# Antibody substitutions against a head-tail joining protein

The target was the head-tail joining protein from Paracoccaceae: MTAFAAALDALFADAHLARDVVYTAEGGAPSLVRAILRRPDDVTGFGEAHISSQTTRLDLRLAEVANPRPGDRIEIDGDAFLIQGEPVRDRGRLVWTVELCPA

The starting Fv had a heavy chain (HC) and a light chain (LC), each numbered sequentially: VH: EVQLVESGGGLVQPGGSLRLSCAASGYNIGKRNTNWVRQAPGKGLEWMGWISLRFDQTIYADSVKGRFTFSLDTSKSTAYLQMNSLRAEDTAVYYCARAQRFLLLDYWGQGTLVTVSS VL: DIQMTQSPSSLSASVGDRVTITCKASQNINSYVAWYQQKPGKAPKALIYSASTLQSGVPYRFSGSGSGTDFTLTISSLQPEDFATYYCQQIKIFPGTFGQGTKVEIK

The two are predicted to dock like this:
């Protein structure tokens, strides 16, 4: 367990930053996992508009979801979504970021 | 107010069949997952399975897979448990329960007794 | 399957006692455990979910703690209505396994 892994576990345990979602791999049984909603940040600095995203994005820990795939299902507060596009893995190989579309 | 009422229990011979009903009121049975749990006399709780329209899945515990079938009739707000090839070890009180927060069972019926005996 | 092992299987206690029941999961379930109370002849009643969150209407003398594999239900001052059997359940994955139960009896 690295210091980064321990810090990420604390982040995903935080009641304000993270939430419970239901993840279902295609053909698999559902399970509860912790996820963090991601919003686009303004990457261009003060005074420039950033493009508003209509796509929900989530961070998932590899320890809970080893290999998310397009078409896998996420349920958030009773609303169903599908993972769209290829999930993106961080450089440390600890976190997936997935984009969601309504199911 | 949320309420679940089981019915259809009784005495049945080994190898027989029985259908239990679970009438739900106060919520949309099609939008919540219905679980079946049984408890043999003097024993603990055994999760038997789940039927979910939301996940388009029915999942059975190994102990009942192949012999028991769950179904829903959303127009009657009723879940059904069809039990076939009954054995003495199936003697139990059978509960239906509504899931919350995935597998948390927040509302339970009062149970119906099934006795499998010669 | 995730096994849930409760300890002790039974205990005797007096009104006013502090009671502690433990539950151990065979693998990490984060905080995804629920606790139930069952009185004789009655359906179980949910007390706690997510290890430590009380269900609405549950008295504050009940509390839960733990994460990972080790979980505890505590009754801080046992009342006459608390003599019952208590079950833990993991609520993370299928099958949603229960512990074998802990019977709390009057001494």
């Amino acid at each position: 367990m690295t210091a980064f892994a321990a810090a990420l576990d604390a982040l995903f345990a935080d009641a304000h930053l993270a939430r419970d979602v239901v993840y279902t791999a295609e053909g698999g049984a559902p399970s509860l996992v912790r996820a963090i909603l991601r919003r686009p940040d303004d990457v261009t600095g003060f005074g420039e508009a950033h493009i508003s995203s209509q796509t929900t994005r989530l961070d998932l820990r590899l320890a809970e979801v080893a290999n998310p795939r397009p078409g896998d299902r996420i349920e958030i507060d009773g609303d169903a979504f599908l993972i769209q596009g290829e999930p993106v893995r961080d450089r440390g190989r600890l976190v997936w970021t997935v984009e969601l579309c309504p199911a | 107010e949320v309420q679940l009422v089981e019915s259809g229990g009784g005495l049945v011979q080994p190898g027989g069949s029985l259908r239990l009903s679970c009438a739900a009121s106060g919520y949309n049975i099609g939008k919540r997952n219905t679980n079946w749990v049984r408890q043999a006399p003097g024993k603990g709780l055994e999760w038997m399975g789940w039927i979910s329209l939301r996940f388009d899945q029915t999942i059975y515990a190994d102990s009942v897979k192949g012999r028991f079938t769950f179904s829903l009739d959303t127009s009657k707000s009723t879940a059904y448990l069809q039990m076939n090839s009954l054995r003495a070890e199936d003697t139990a009180v059978y509960y239906c329960a509504r899931a919350q927060r995935f597998l948390l069972l927040d509302y339970w019926g009062q149970g119906t007794l099934v006795t499998v005996s010669s | 399957d995730i096994q849930m092992t409760q300890s002790p299987s039974s205990l005797s206690a007096s009104v006013g006692d502090r009671v502690t029941i433990t539950c151990k999961a065979s693998q990490n379930i984060n905080s995804y455990v629920a606790w139930y109370q069952q009185k004789p002849g009655k359906a179980p009643k949910a007390l706690i979910y997510s290890a430590s969150t009380l269900q609405s209407g549950v008295p504050y003398r009940f509390s839960g703690s733990g994460s990972g594999t080790d979980f505890t239900l505590t009754i801080s001052s046992l009342q006459p209505e608390d003599f019952a059997t208590y079950y833990c359940q993991q609520i993370k994955i299928f099958p949603g396994t229960f512990g074998q139960g802990t019977k709390v009896e009057i001494k």

Every structure and outcome described here was computed rather than measured.

## The surface around target Pro30 and Leu32

The first variant combined HC Phe55→His, HC Phe102→Trp and LC Lys92→Leu. Both phenylalanines had rested against target Val22 and Pro30, while the lysine hydrogen-bonded to the backbone of target Leu32 and formed a salt bridge with Glu64. The variant was predicted to bind far more weakly and was discarded. It could not be placed reliably on the target, leaving no contacts to explain the loss.

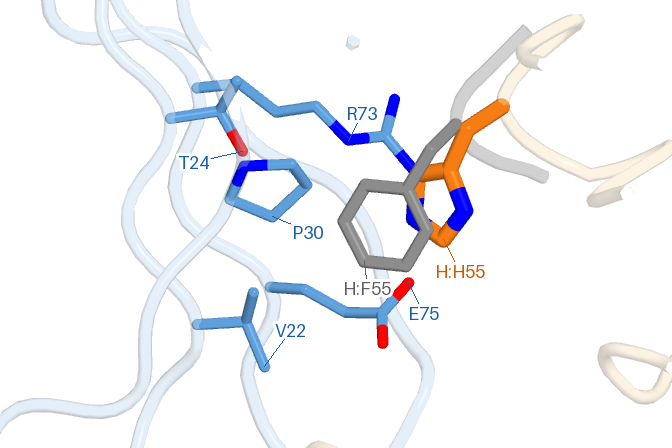
HC Phe55→His is overlaid on the earlier pose, with the old side chain gray, the new one orange, and target Val22, Pro30, Arg73 and Glu75 blue. Each close-up shows one of several predicted models, with close polar atoms joined by dashes; the text goes by what most predictions agree on, which may be fewer bonds.

LC Tyr32→Arg replaced a ring that hydrogen-bonded to target Asp20 and lay against Leu32, Val33 and Arg34. It came out behind the starting design in the prediction. Arginine formed a salt bridge with target Asp20 but sat near the positive Arg34, so repulsion and reduced packing probably outweighed the new pairing.

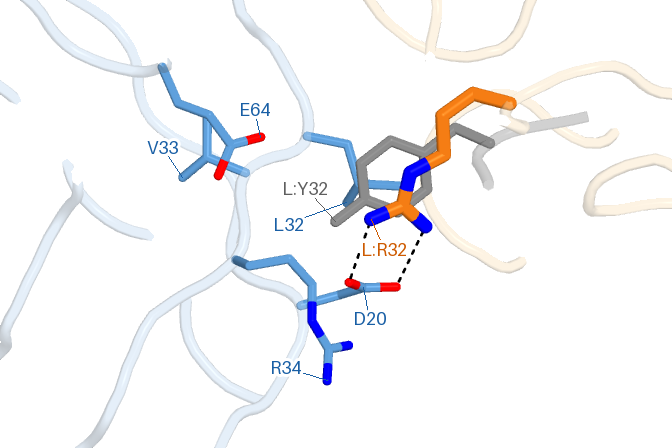
LC Tyr32→Arg is shown with target Asp20, Leu32 and Arg34.

HC Phe102→Val, LC Lys92→Arg and LC Phe94→Tyr came next. The original residues had together touched target Val22, Pro30, Ser31, Leu32 and Glu64. This set was expected to reduce affinity sharply and was not kept. Valine no longer reached target Pro30 or Ser31, arginine kept only the backbone-to-backbone bond with Leu32, and tyrosine merely grazed Pro30. Any of these losses may have contributed.

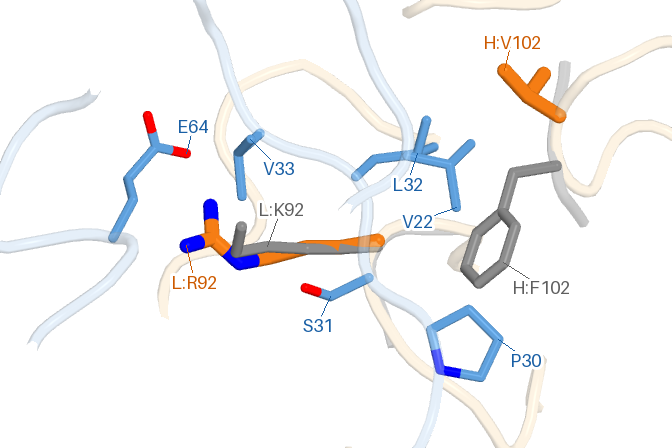
HC Phe102→Val and LC Lys92→Arg appear with target Val22, Pro30, Leu32 and Glu64.

LC Ile93→Val shortened a side chain that only brushed target Ser31. The variant was predicted to bind more tightly and became the best design so far. Valine touched that serine just as lightly, and HC Phe55 lost contact with target Glu75, so the contacts did not explain the gain.

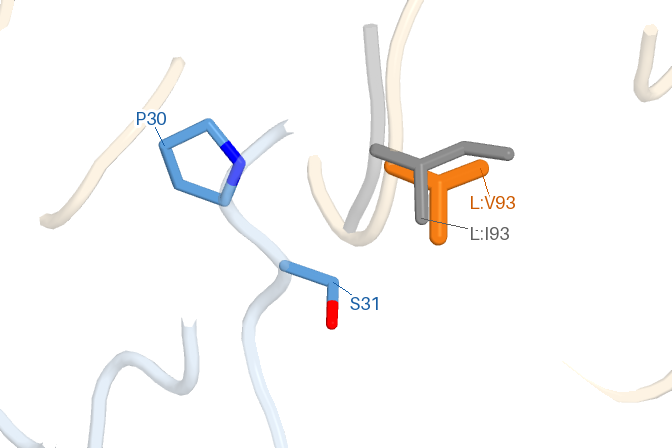
LC Ile93→Val is shown beside target Pro30 and Ser31.

On this background, HC Arg54→Ile was combined with HC Phe102→Val, LC Lys92→Arg and LC Phe94→Tyr. HC Arg54 had formed a salt bridge with target Glu75, and the others had engaged the region around Pro30, Leu32 and Glu64. By the model, the variant was much less likely to bind, and it was dropped. The salt bridges to both target glutamates disappeared, a plausible cost, although LC Arg92 hydrogen-bonded to the backbone of target Glu64.

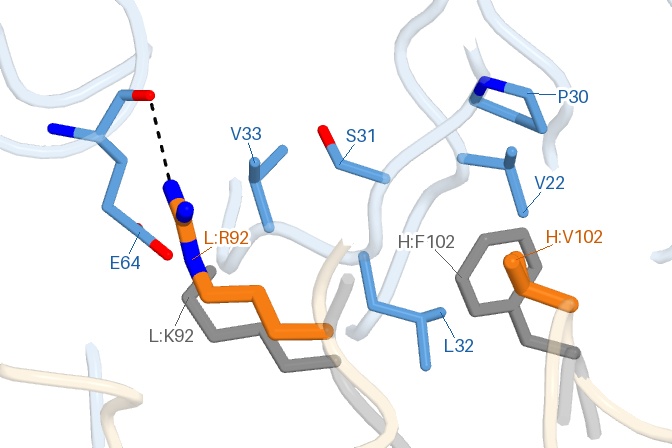
LC Lys92→Arg and HC Phe102→Val appear with target Val22, Pro30, Leu32 and Glu64.

## Where CDR-H3 and CDR-L3 meet the target

HC Leu103→Pro altered a residue with no lasting target contact. It was expected to hurt considerably and was rejected. Proline reached target Leu32, but the pose shifted, separating HC Phe55 from target Val22 and Pro30 and breaking the salt bridge to Glu75. Its restricted backbone may have reshaped the loop.

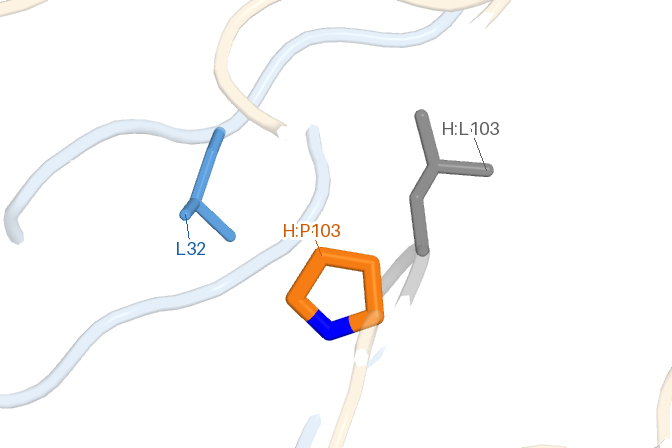
HC Leu103→Pro is shown near target Leu32, with the old binder overlaid on the new pose.

HC Arg101→Ile replaced a charged residue that grazed target Leu32. In the prediction, it fell behind the best design so far. Isoleucine settled against target Asp20, Val22 and Leu32, while LC Tyr32 lost its hydrogen bond to target Asp20 and HC Gln57 its bond to target Gly28. The added packing may not have repaid those losses.

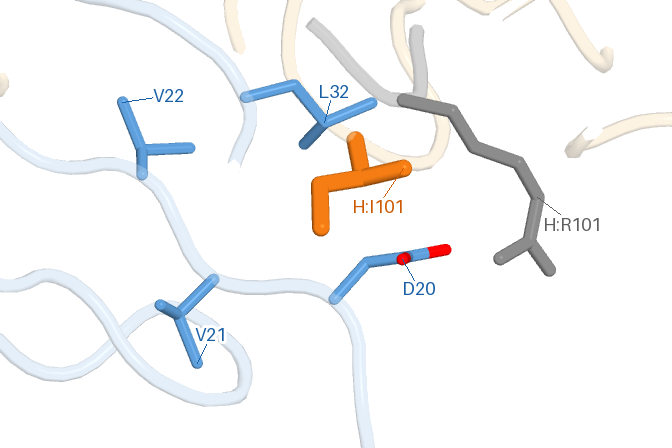
HC Arg101→Ile is shown with target Asp20, Val22 and Leu32.

LC Ile91→Val trimmed another residue at the fringe of target Leu32. Predicted binding was essentially unchanged, and the variant was not adopted. Valine made the same marginal contact, suggesting that the missing methyl group mattered little here.

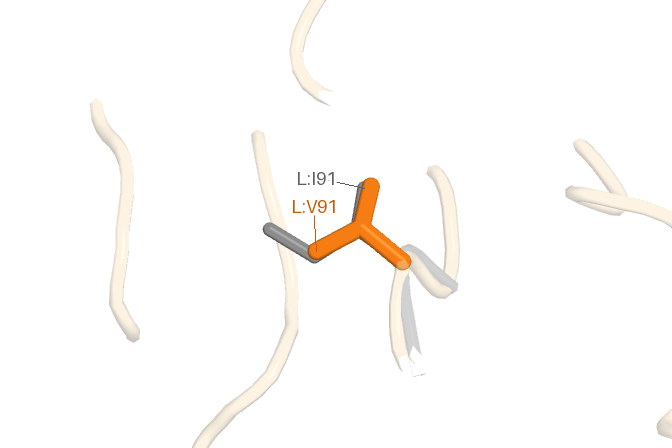
LC Ile91→Val is shown with no target residue close enough to draw.

The next variant joined HC Arg101→Ile and LC Ile91→Val with HC Phe102→Leu, where the ring had covered target Val22, Pro30, Ser31 and Leu32. Together they were expected to enhance affinity, and all three were carried forward. HC Ile101 now met target Val22 and Leu32, HC Leu102 covered target Val22, Pro30 and Ser31, and the surrounding hydrogen bonds survived. The smaller leucine may have made room for an isoleucine that was unfavorable alone, although the leucine's contribution was not isolated.

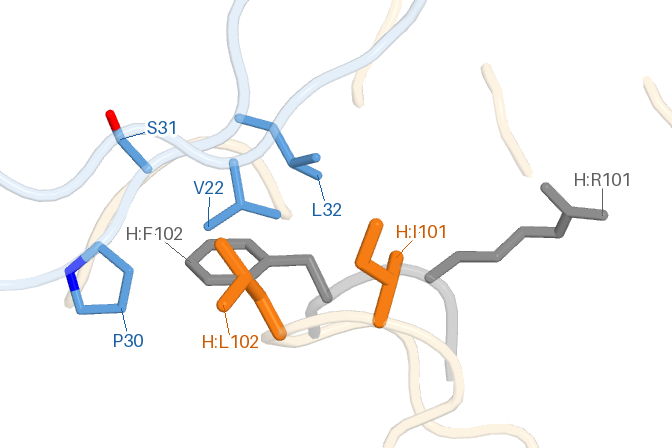
HC Phe102→Leu and HC Arg101→Ile appear with target Val22, Pro30, Ser31 and Leu32.

LC Lys92→Val replaced the side chain that bonded to the backbone of target Leu32 and paired with Glu64. Much weaker binding was predicted, so lysine stayed. Valine lay against target Leu32 and kept the bond between backbones, but both side-chain interactions vanished, and HC Ile101 and Leu102 lost contact with target Val22. The lysine's amino group probably helped anchor the wider interface.

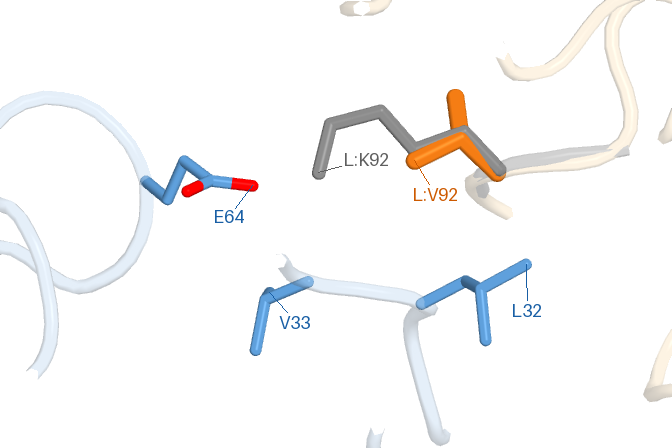
LC Lys92→Val is shown with target Leu32, Val33 and Glu64.

## The charged flanks and neighboring loops

HC Gln100→Arg added charge at a position without steady target contact. It was expected neither to help nor to hurt, and was not retained. Arginine also stayed clear of the target, which probably explained the indifference.

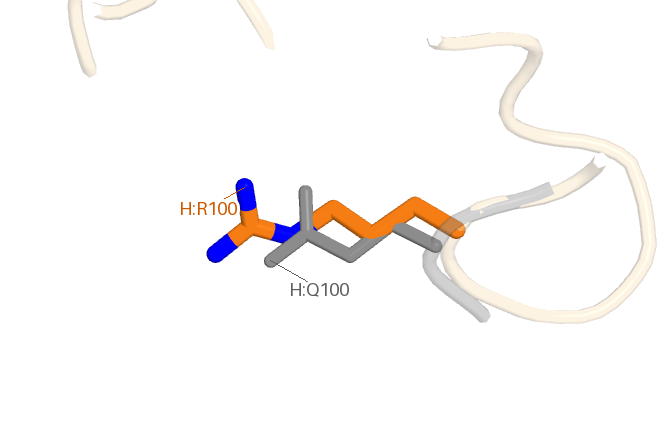
HC Gln100→Arg is shown with no target residue within drawing range.

Among HC Asn28→Thr, HC Arg54→Lys and HC Thr58→Ile, only position 54 had engaged the target, through Glu75 and the backbone of Gly78. The prediction placed this variant about level with the best design so far, which remained in place. Lysine lost the backbone bond but lay against target Glu75 and preserved the salt bridge, apparently an even exchange. The other new residues made no steady contact.

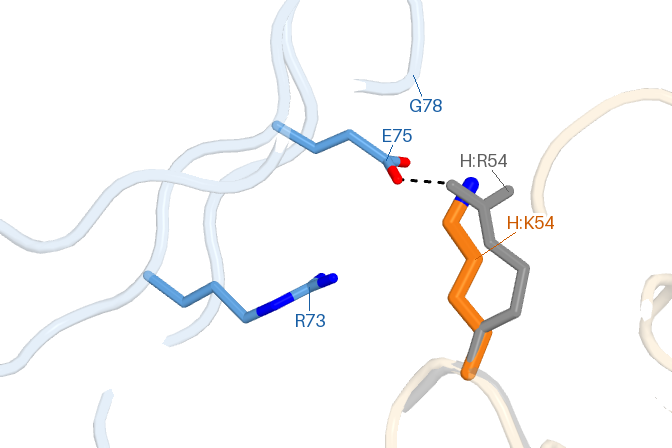
HC Arg54→Lys is shown with target Arg73, Glu75 and Gly78.

HC Leu102→Ile, LC Asn30→Asp and LC Val91→Asn followed. The leucine had covered target Val22, Pro30 and Ser31, the asparagine had hydrogen-bonded to Glu64, and the valine had brushed Leu32. The variant was less likely to bind, by the model, and was set aside. LC Asp30 gained a salt bridge with target Arg61 but approached the negative Glu64, while HC positions 101 and 102 both lost target Val22. Repulsion or poorer packing could have been responsible.

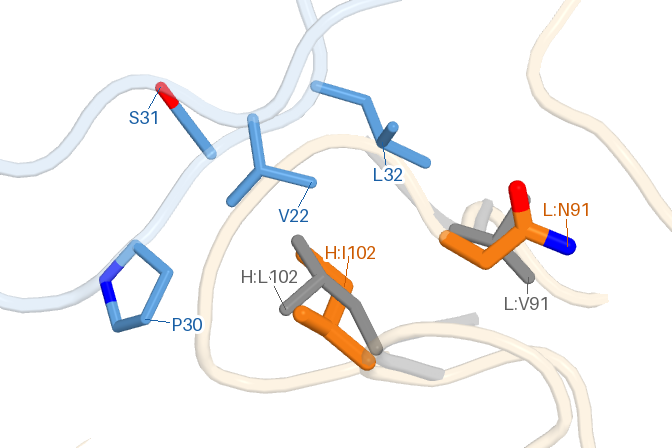
HC Leu102→Ile and LC Val91→Asn appear with target Val22, Pro30, Ser31 and Leu32.

Another variant combined HC Asn33→Asp, HC Arg54→Lys, HC Leu104→Asp and LC Thr53→Asn. Of the old residues, only the arginine had steadily touched the target, at Glu75 and Gly78. This set came out ahead in the prediction and became the best design so far. Lysine again paired with target Glu75, and LC Asn30 gained contact with target Arg34. Because lysine had also appeared in a neutral variant, the other substitutions may have acted indirectly, though none made steady contact or could be credited individually.

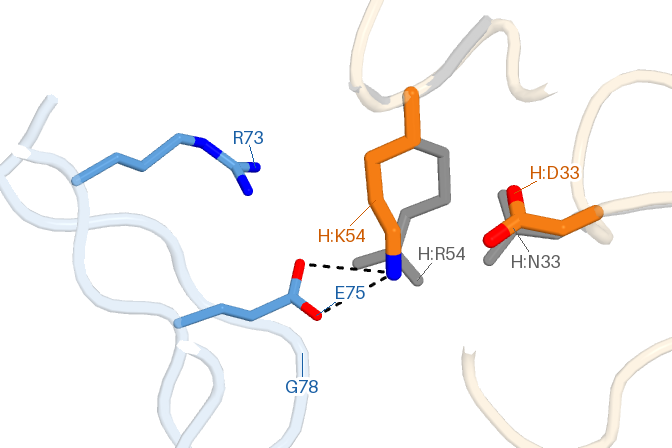
HC Arg54→Lys and HC Asn33→Asp appear with target Arg73, Glu75 and Gly78.

HC Gln57→Ser, HC Leu102→Gln, LC Asn30→Gly and LC Tyr32→Arg were then introduced together. The leucine had covered the patch around target Val22, while the others hydrogen-bonded to target Gly28, Arg61, Glu64, Asp20 and Val33. The combination was expected to reduce affinity greatly and was discarded. In a shifted pose, the new glutamine and arginine bonded to target Leu32 and Glu64, but serine and glycine made no lasting contact, and the salt bridge to target Glu75 broke. The new polar contacts apparently could not replace the old network.

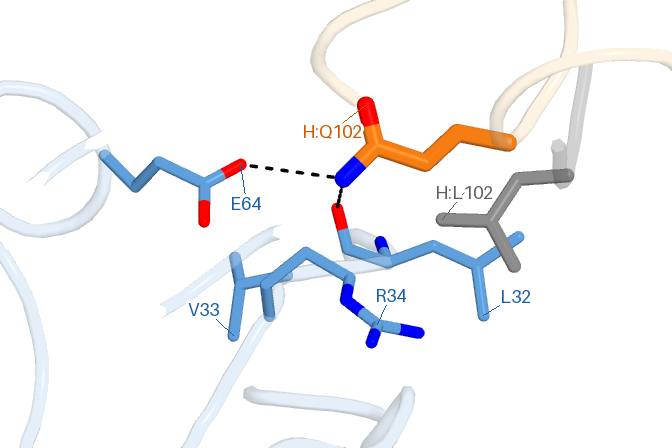
HC Leu102→Gln is shown with target Leu32 and Glu64, with the old binder overlaid on the new pose.

## The interface as a whole

The best design overall carried HC Asn33→Asp, Arg54→Lys, Arg101→Ile, Phe102→Leu and Leu104→Asp, with LC Thr53→Asn, Ile91→Val and Ile93→Val. It was predicted to bind far more tightly than the starting design.

Its sequence was: VH: EVQLVESGGGLVQPGGSLRLSCAASGYNIGKRDTNWVRQAPGKGLEWMGWISLKFDQTIYADSVKGRFTFSLDTSKSTAYLQMNSLRAEDTAVYYCARAQILLDLDYWGQGTLVTVSS VL: DIQMTQSPSSLSASVGDRVTITCKASQNINSYVAWYQQKPGKAPKALIYSASNLQSGVPYRFSGSGSGTDFTLTISSLQPEDFATYYCQQVKVFPGTFGQGTKVEIK

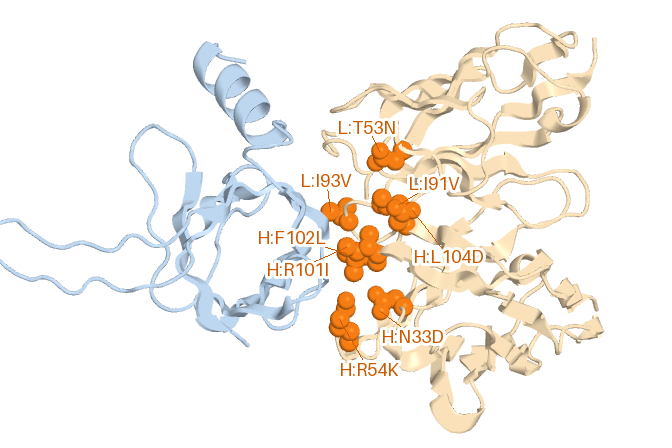
The final complex is shown with the target pale blue, the binder pale orange and the substituted side chains as orange spheres.

The predictions favored hydrophobic cover over target Val22, Pro30 and Leu32, supplied by the rings of HC Trp50, HC Phe55 and LC Phe94 and by HC Ile101 paired with Leu102. Around this center, they favored positive side chains facing the target's glutamates: lysine at LC 92 for Glu64, and lysine or arginine at HC 54 for Glu75. Neutral hydrogen-bonding residues completed the interface, with LC Tyr32 meeting target Asp20, LC Asn30 meeting target Arg61 and Glu64, and HC Gln57 meeting target Gly28. Valine was preferred to isoleucine at LC 93.

The predictions disfavored replacing LC Lys92, placing arginine at LC 32, introducing proline at HC 103, and adding HC Ile101 alone. More broadly, new contacts tended not to pay when they displaced established hydrogen bonds and salt bridges.